This site on a DUF4258 domain-containing protein from the Bacillus cereus group poses a problem of mixed chemistry. Aromatic and aliphatic side chains lie among polar groups and acidic loops, so a binder must cover greasy surfaces without burying polar atoms unpaired. The binder here is a nanobody. All structures and binding effects described are computed, and none has been measured.

Target sequence: MSNSYFSYELSRIRKSLKEQRVLIGGHTELRCMKRGYFRKDIISCLNSGEITRVQNDSDDTKYIIEGEDSDGNPVVAVVAIRNMVEFDFKLVTFMPPVDNKRFSRVIGIKDTISYRVAI

Starting nanobody: QVQLVESGGGLVQAGGSLRLSCAASGRTDDIFWMGWFRQAPGKERESVAAINWKSGKPHYADSVKGRFTISRDNSKNTVYLQMNSLKPEDTAVYYCAANVLKRGVPPSSVIYWGQGTQVTVSS

Predicted structure:
């Protein structure tokens, strides 16, 4: 078995994307438009990205996916998983990286994932 | 490592019921969810039901919703699948699975599998 980071979760998200079971709320879609992102950018990120953080609070599980938009620029997607079996999900956030330190290094993307899983 | 032991499979007539159990042992501290998959001959393995370990929230495949109930025993690292109103298309090997989140940079996810238990539903 290969050593894959979140390979099962990513394959399920990508299957749901292929089956057109992505939910995008009006607020999220409006913010994407204001940032100049189209659906092709979302698709690019979800197909190419990696899960770098998991948030698991009360009734909400979110995966933070770092990938590239359709032009190859770095982008971050946050998806909320509504059904862990069917992997029905909703795109909650789609934005450029805000702070490389906050997402990848010191504010503890590594530490945050550990603690949030334990919550 | 996590070890998973299933029990409760067997032969049952259509419309009948079975209850599967799966006990997890070993390094179980970081279980994210536990659940059940099934694989019928000539088909790909598919997820059936899962329970978020922290919240206890259950999730189901559409094909079993309303007929199957997943539950857990908080004290025993054990998950149960109550299967009611069984149909011949439910015939499969049922596998217990545990998803474990491993700390690191980057973090990772590993799924551990049981040996499987046969469920056969006759018409």
């Amino acid at each position: 078995m290969s050593n894959s980071y979140f390979s099962y979760e990513l394959s399920r998200i990508r299957k749901s994307l292929k089956e057109q079971r992505v939910l995008i709320g009006g607020h999220t879609e409006l913010r994407c438009m204001k940032r100049g992102y189209f659906r092709k950018d979302i698709i690019s990120c979800l197909n190419s990205g990696e899960i770098t953080r998991v948030q698991n609070d009360s009734d909400d599980t979110k995966y933070i996916i770092e990938g590239e938009d359709s032009d190859g620029n770095p982008v971050v997607a946050v998806v909320a998983i509504r059904n862990m079996v069917e992997f029905d999900f909703k795109l909650v956030t789609f934005m450029p990286p805000v702070d490389n330190k906050r997402f990848s290094r010191v504010i503890g993307i590594k530490d945050t994932i550990s603690y949030r899983v334990a919550i | 490592q996590v070890q998973l032991v299933e029990s409760g499979g067997g032969l049952v007539q259509a419309g009948g019921s079975l209850r599967l159990s799966c006990a997890a042992s070993g390094r179980t501290d970081d279980i994210f969810w536990m659940g059940w998959f099934r694989q019928a001959p000539g088909k790909e393995r598919e997820s059936v039901a899962a329970i978020n370990w922290k919240s206890g929230k259950p999730h189901y495949a559409d094909s079993v919703k309303g007929r199957f109930t997943i539950s857990r025993d908080n004290s025993k690292n054990t998950v149960y699948l109550q299967m009611n109103s069984l149909k011949p298309e439910d015939t499969a090997v049922y596998y217990c699975a545990a998803n474990v989140l491993k700390r690191g940079v980057p973090p990772s996810s590993v799924i551990y599998w049981g040996q499987g238990t046969q469920v056969t539903v006759s018409s």

Residues are numbered sequentially along each chain, without an antibody numbering scheme. Every replacement is in the binder, and each mutant is compared with the parent sequence, meaning the best design up to that point.

## Mutant 1

Q: Asn52 in CDR2 hydrogen-bonds to target Asn56, while Gly104 in CDR3 has no steady partner. What follows from changing asparagine 52 to valine and glycine 104 to serine?

A: Predicted affinity falls sharply, and the parent sequence stays. No reliable binding arrangement emerges. Valine cannot make a side-chain hydrogen bond, a plausible cost, although serine may contribute too.

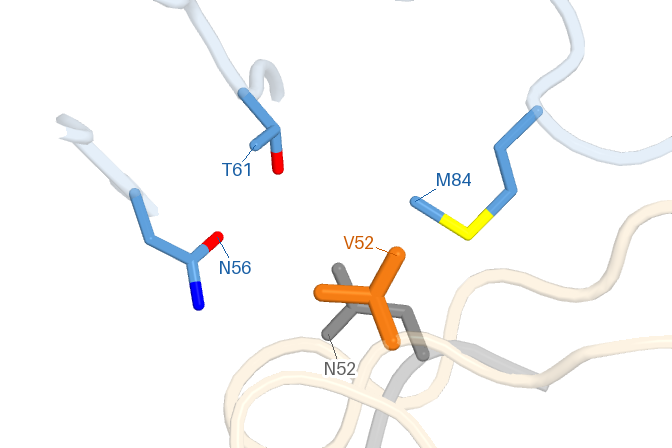
Asparagine 52 to valine, with the old side chain gray, the new one orange, and target Asn56, Thr61 and Met84 blue. The close-ups each come from a single predicted structure, whose polar contacts are dashed; the text goes by what most predictions agree on, which may be fewer bonds.

## Mutant 2

Q: Phe32 in CDR1 touches target Val54, Asn56, Thr61 and Met84. His59 in CDR2 lies against target Asn83, Met84 and Val85, hydrogen-bonding to the Met84 backbone. How do phenylalanine 32 to leucine and histidine 59 to serine fare?

A: The pair is predicted to be advantageous and is carried forward. Leu32 retains the Val54 and Asn56 contacts, and Ser59 keeps all of histidine's partners. Binder Lys57 gains a salt bridge to target Asp60 and a hydrogen bond to the backbone of target Arg82. Smaller side chains may let CDR2 settle more comfortably, though neither replacement can be credited alone.

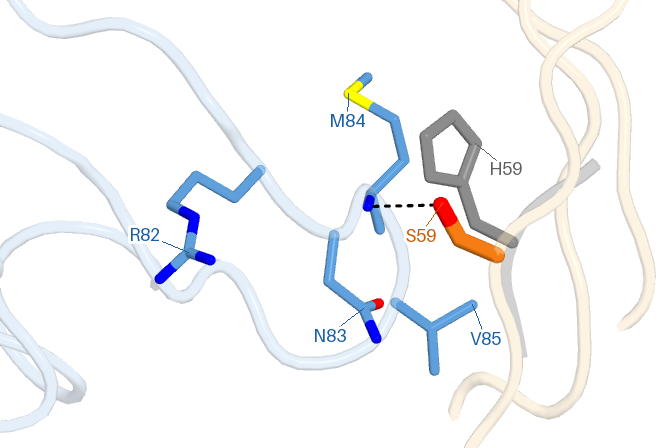
Histidine 59 to serine, beside target Arg82, Asn83, Met84 and Val85.

## Mutant 3

Q: In CDR3, Pro107 touches target Phe6 and Thr52, and Ile111 meets target Tyr8. Ser109 contacts Phe6 and hydrogen-bonds to target Glu9 and, backbone to backbone, target Tyr5. What about proline 107 to methionine, serine 109 to tyrosine and isoleucine 111 to methionine?

A: The calculation strongly disfavors the set, which is dropped. The binder cannot be placed with confidence. Tyrosine may be too bulky for serine's hydrogen-bonded niche, but its effect is not isolated.

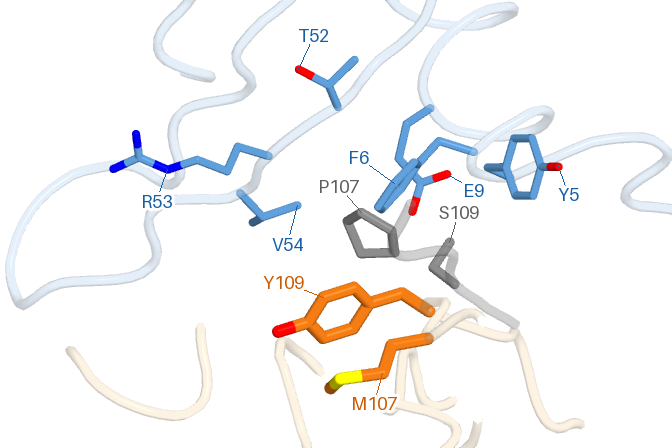
Proline 107 to methionine and serine 109 to tyrosine, overlaid on the parent pose near target Tyr5, Phe6, Glu9 and Thr52.

## Mutant 4

Q: Asn52 now hydrogen-bonds to target Asn56 and Thr61, and Ile111 rests on target Tyr8. What do asparagine 52 to valine and isoleucine 111 to proline do?

A: They are expected to reduce affinity greatly, so neither is kept. The modelled complex is too uncertain to inspect. Valine again removes a polar group, and proline could distort the end of CDR3.

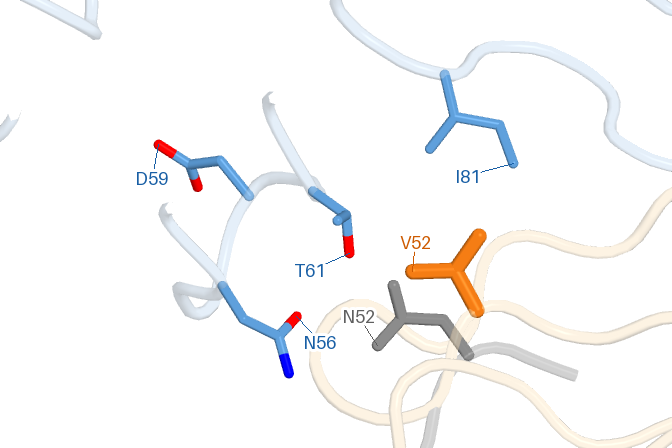
Asparagine 52 to valine, with target Asn56, Asp59, Thr61 and Ile81.

## Mutant 5

Q: Pro107 sits against target Phe6 and Thr52, and Ile111 against target Tyr8. What is the effect of proline 107 to asparagine with isoleucine 111 to leucine?

A: The pair is predicted to be tolerated, with little change, and the parent sequence stands. Asn107 keeps Phe6 but loses Thr52, while Leu111 still reaches Tyr8. Leucine's similar size and greasiness probably preserve that contact, and the proline ring appears dispensable.

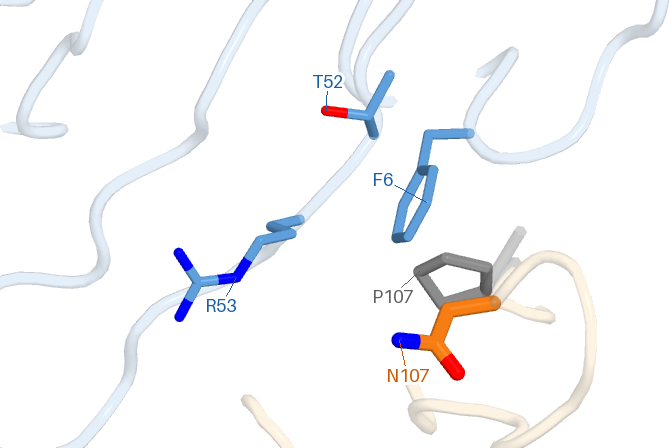
Proline 107 to asparagine, near target Phe6, Thr52 and Arg53.

## Mutant 6

Q: Ser55 in CDR2 grazes target Ser58 and Asp59, while Ser108 and Ile111 in CDR3 touch target Tyr5 and Tyr8, respectively. What happens with serine 55 to arginine, serine 108 to tyrosine and isoleucine 111 to tyrosine?

A: Predicted affinity is much lower, and the set is discarded. Arg55 forms a salt bridge with Asp59, and both new tyrosines keep the old partners, but binder Leu101 loses target Phe6. The added bulk may displace CDR3, outweighing the new charge pair.

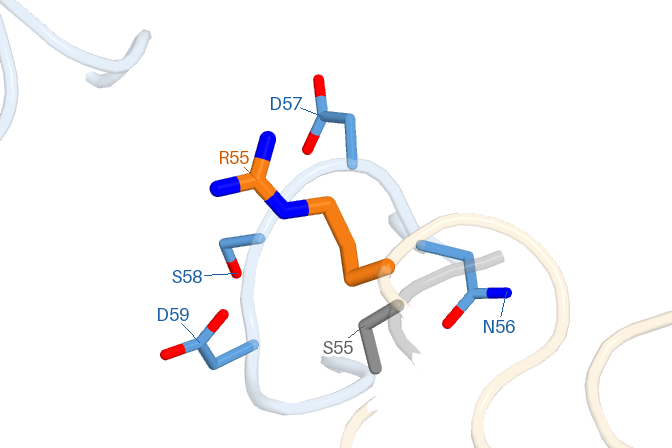
Serine 55 to arginine, beside target Asn56, Asp57, Ser58 and Asp59.

## Mutant 7

Q: Ser55 lightly brushes target Ser58 and Asp59, and Ser59 lies along target Asn83 to Val85. How does CDR2 respond to serine 55 to tyrosine and serine 59 to leucine?

A: These replacements are predicted to be very damaging and are left behind. No dependable pose is found, so crowding of the target loops by larger side chains is only a possible explanation.

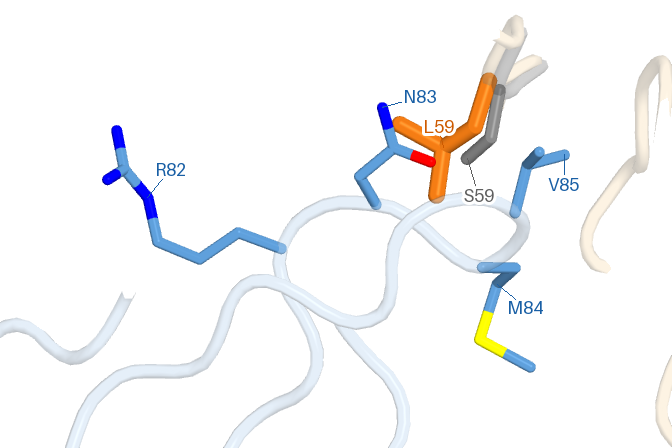
Serine 59 to leucine, overlaid on the parent pose beside target Arg82, Asn83, Met84 and Val85.

## Mutant 8

Q: Asn99 in CDR3 hydrogen-bonds to target Glu9, and Pro107 contacts target Phe6 and Thr52. What comes of asparagine 99 to leucine and proline 107 to tryptophan?

A: Predicted affinity rises, and both enter the parent sequence. Trp107 spreads across target Phe6, Arg53 and Val54, while Leu99 touches Glu9 without the hydrogen bond. The broad indole ring plausibly covers this patch better than proline, although the two effects are not separated here.

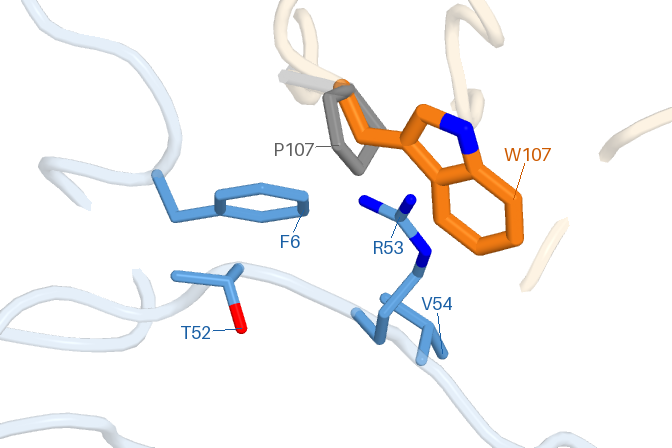
Proline 107 to tryptophan, with target Phe6, Thr52, Arg53 and Val54.

## Mutant 9

Q: Asn52 now hydrogen-bonds to target Thr61 and touches target Met84, while Trp107 covers target Phe6, Arg53 and Val54. What about asparagine 52 to isoleucine and tryptophan 107 to proline?

A: Predicted affinity falls steeply, leaving the parent sequence in place. Ile52 only skims Met84, and Pro107 reaches just Phe6. Binder Leu32 and Phe37 also lose target Val54 and Tyr8, respectively. Giving up both a hydrogen bond and aromatic coverage probably loosens the wider interface.

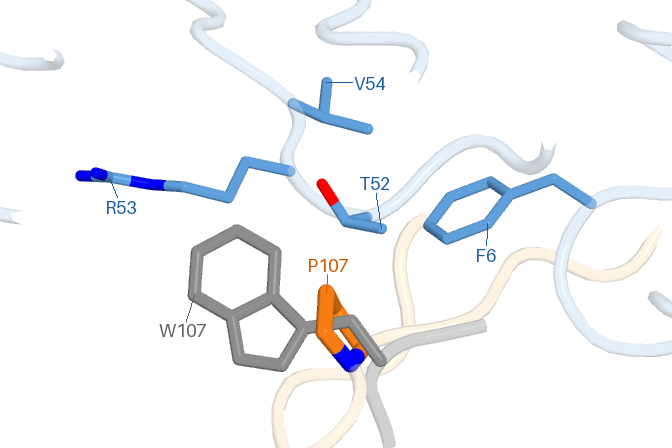
Tryptophan 107 to proline, near target Phe6, Thr52, Arg53 and Val54.

## Mutant 10

Q: Leu32 touches target Val54 and Asn56, Ala50 in CDR2 meets target Met84, and Ser55 now hydrogen-bonds to the backbone of target Asp59. How do leucine 32 to aspartate, alanine 50 to asparagine and serine 55 to aspartate fare?

A: The trio is heavily disfavored by the calculation and is not retained. Its placement on the target is uncertain. The new carboxylates may be repelled by the acidic loop, and polar groups probably suit Val54 and Met84 poorly.

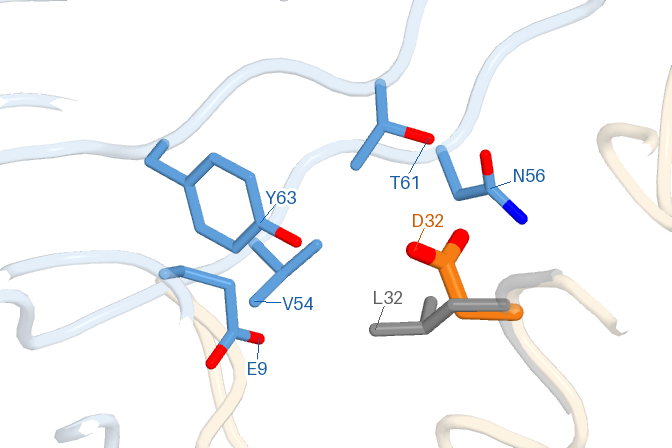
Leucine 32 to aspartate, overlaid on the parent pose near target Val54, Asn56, Thr61 and Tyr63.

## Mutant 11

Q: Ser55 and Ser59 hydrogen-bond to the target backbone at Asp59 and Met84, respectively. What follows from serine 55 to leucine and serine 59 to tyrosine?

A: The pair is expected to reduce affinity substantially and is set aside. Leu55 lies against target Ser58 and Asp59, and Tyr59 against target Asn83 to Val85, but both hydrogen bonds vanish. So does the bond from binder Asn52 to target Thr61. Larger residues seemingly prevent the close approach these bonds need.

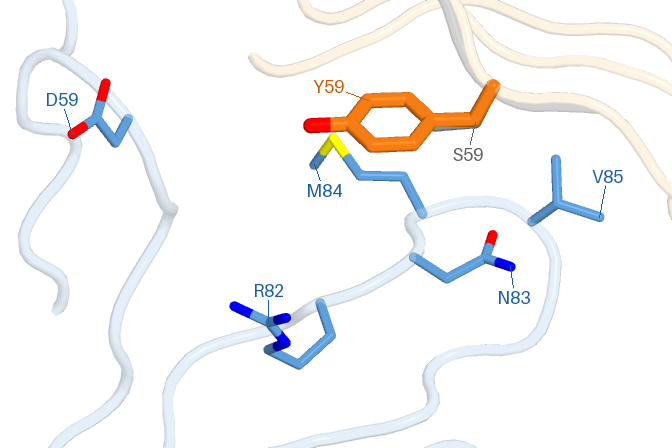
Serine 59 to tyrosine, with the parent binder overlaid on the new pose near target Asn83, Met84 and Val85.

## Mutant 12

Q: Asn52 contacts target Thr61 and Met84, whereas Val105 in CDR3 has no consistent partner. What do asparagine 52 to aspartate and valine 105 to arginine do?

A: Predicted affinity is about the same, and the parent sequence is unchanged. Asp52 preserves the Thr61 hydrogen bond but loses Met84, and Arg105 finds no steady contact. The salt bridge from binder Lys57 to target Asp60 disappears. Aspartate may be acceptable because it shares asparagine's shape and can still accept a hydrogen bond.

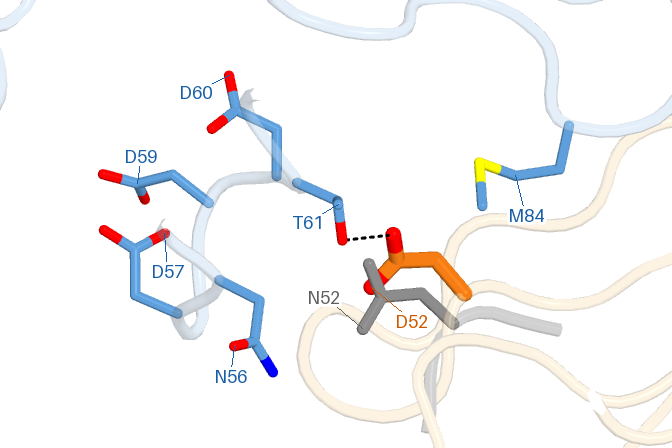
Asparagine 52 to aspartate, among target Asn56, Asp57, Asp59, Asp60, Thr61 and Met84.

## Mutant 13

Q: Ile51 in CDR2 just reaches target Met84, and Trp107 rests on target Phe6, Arg53 and Val54. What is the effect of isoleucine 51 to phenylalanine with tryptophan 107 to threonine?

A: The combination is predicted to be severely damaging and is dropped. Phe51 makes no lasting target contact, and Thr107 only grazes target Tyr5 and Phe6. Binder Asn52 also loses its bond to target Thr61. Threonine is probably too small to replace the indole, though phenylalanine may separately disturb CDR2.

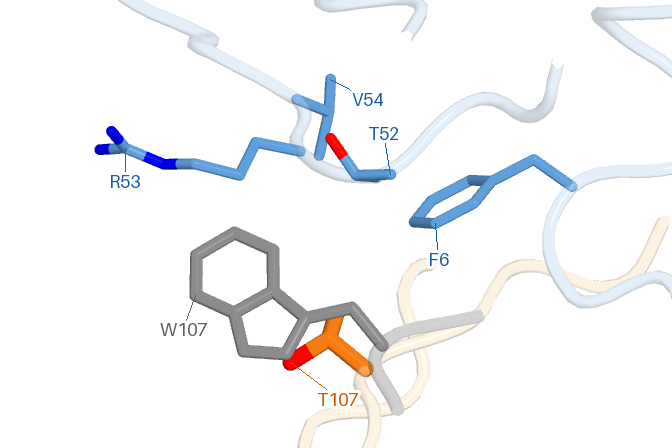
Tryptophan 107 to threonine, beside target Phe6, Thr52, Arg53 and Val54.

## Mutant 14

Q: Asn52 meets target Thr61 and Met84, Leu99 touches target Glu9, and Val105 has no steady partner. What happens with asparagine 52 to aspartate, leucine 99 to asparagine and valine 105 to arginine?

A: Together they are expected to enhance affinity, and all three are adopted. Asp52 bonds to Thr61, Asn99 brushes target Glu9 and Tyr63, and Arg105 remains unpartnered. Only position 99 differs from mutant 12, so asparagine is favored over leucine in this background. The faint contacts do not explain why, but a polar amide may be a better neighbor for charged Glu9.

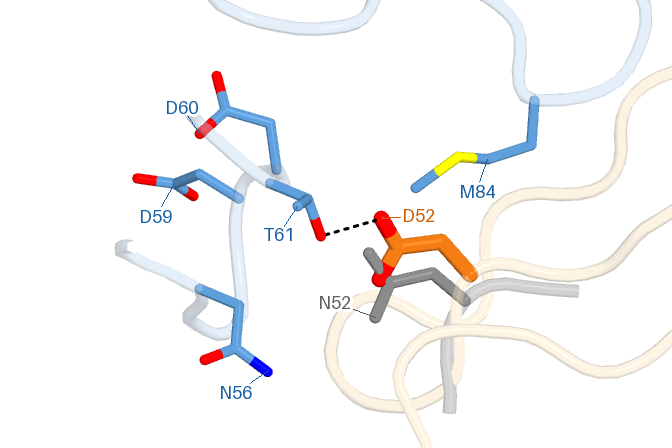
Asparagine 52 to aspartate, with target Asn56, Asp59, Asp60, Thr61 and Met84.

## Mutant 15

Q: Asn99 lightly contacts target Glu9 and Tyr63, while Leu101 in CDR3 sits against target Phe6 and Val54. How do asparagine 99 to serine and leucine 101 to serine fare?

A: Predicted affinity is far lower, and the parent sequence is kept. Ser99 hydrogen-bonds to Glu9, but Ser101 has no steady contact. The binder shifts, and its Trp107 loses target Phe6 and Arg53. Leucine probably supports a hydrophobic cluster whose loss new hydrogen bonds cannot offset.

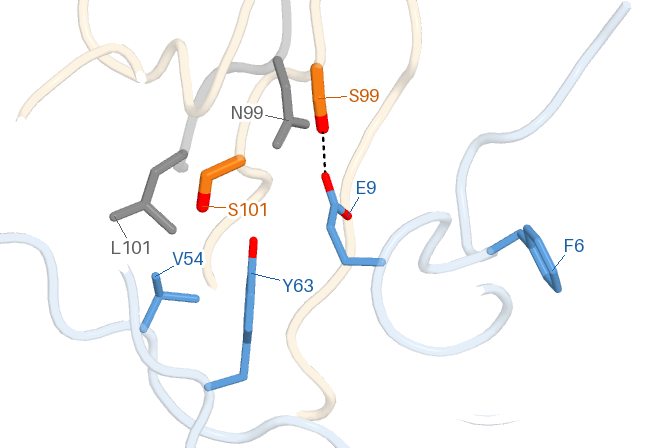
Asparagine 99 to serine and leucine 101 to serine, near target Phe6, Glu9, Val54 and Tyr63.

## What the predictions favor

Mutant 14 is the best design overall, with much higher predicted affinity than the start. It carries phenylalanine 32 to leucine, asparagine 52 to aspartate, histidine 59 to serine, valine 105 to arginine and proline 107 to tryptophan.

Final sequence: QVQLVESGGGLVQAGGSLRLSCAASGRTDDILWMGWFRQAPGKERESVAAIDWKSGKPSYADSVKGRFTISRDNSKNTVYLQMNSLKPEDTAVYYCAANVLKRGRPWSSVIYWGQGTQVTVSS

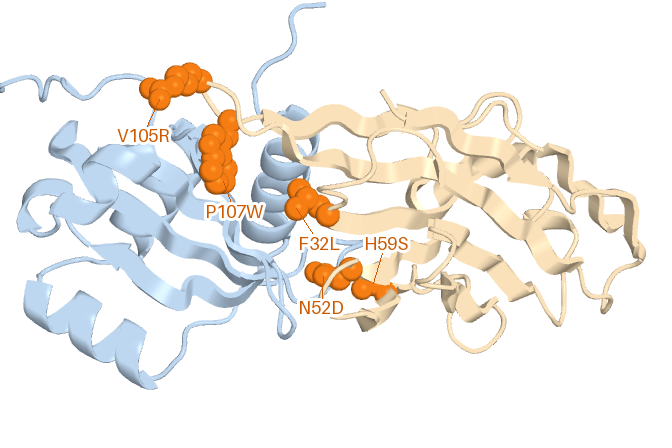
The final complex, with the target pale blue, the binder pale orange, and side chains that differ from the start as orange spheres.

The predictions favor hydrophobic coverage of target Phe6 and Val54 by binder Leu101 and Trp107. Binder Trp33, Phe37 and an aliphatic residue at 111 cover target Tyr8, while binder Trp33 and Ala50 meet target Met84.

Around these contacts, they favor compact polar side chains on the binder: aspartate or asparagine at 52 for target Thr61, serine at 55 beside the acidic loop, serine at 59 for the target Met84 backbone, and Asn99 and Ser109 near target Glu9.

The choices to avoid are inferred from combined replacements, so individual blame is uncertain. Mutants with aliphatic residues at 52, added bulk at 55, 59 or 109, aspartate at 32 and 55, or serine at 101 all have much lower predicted affinity.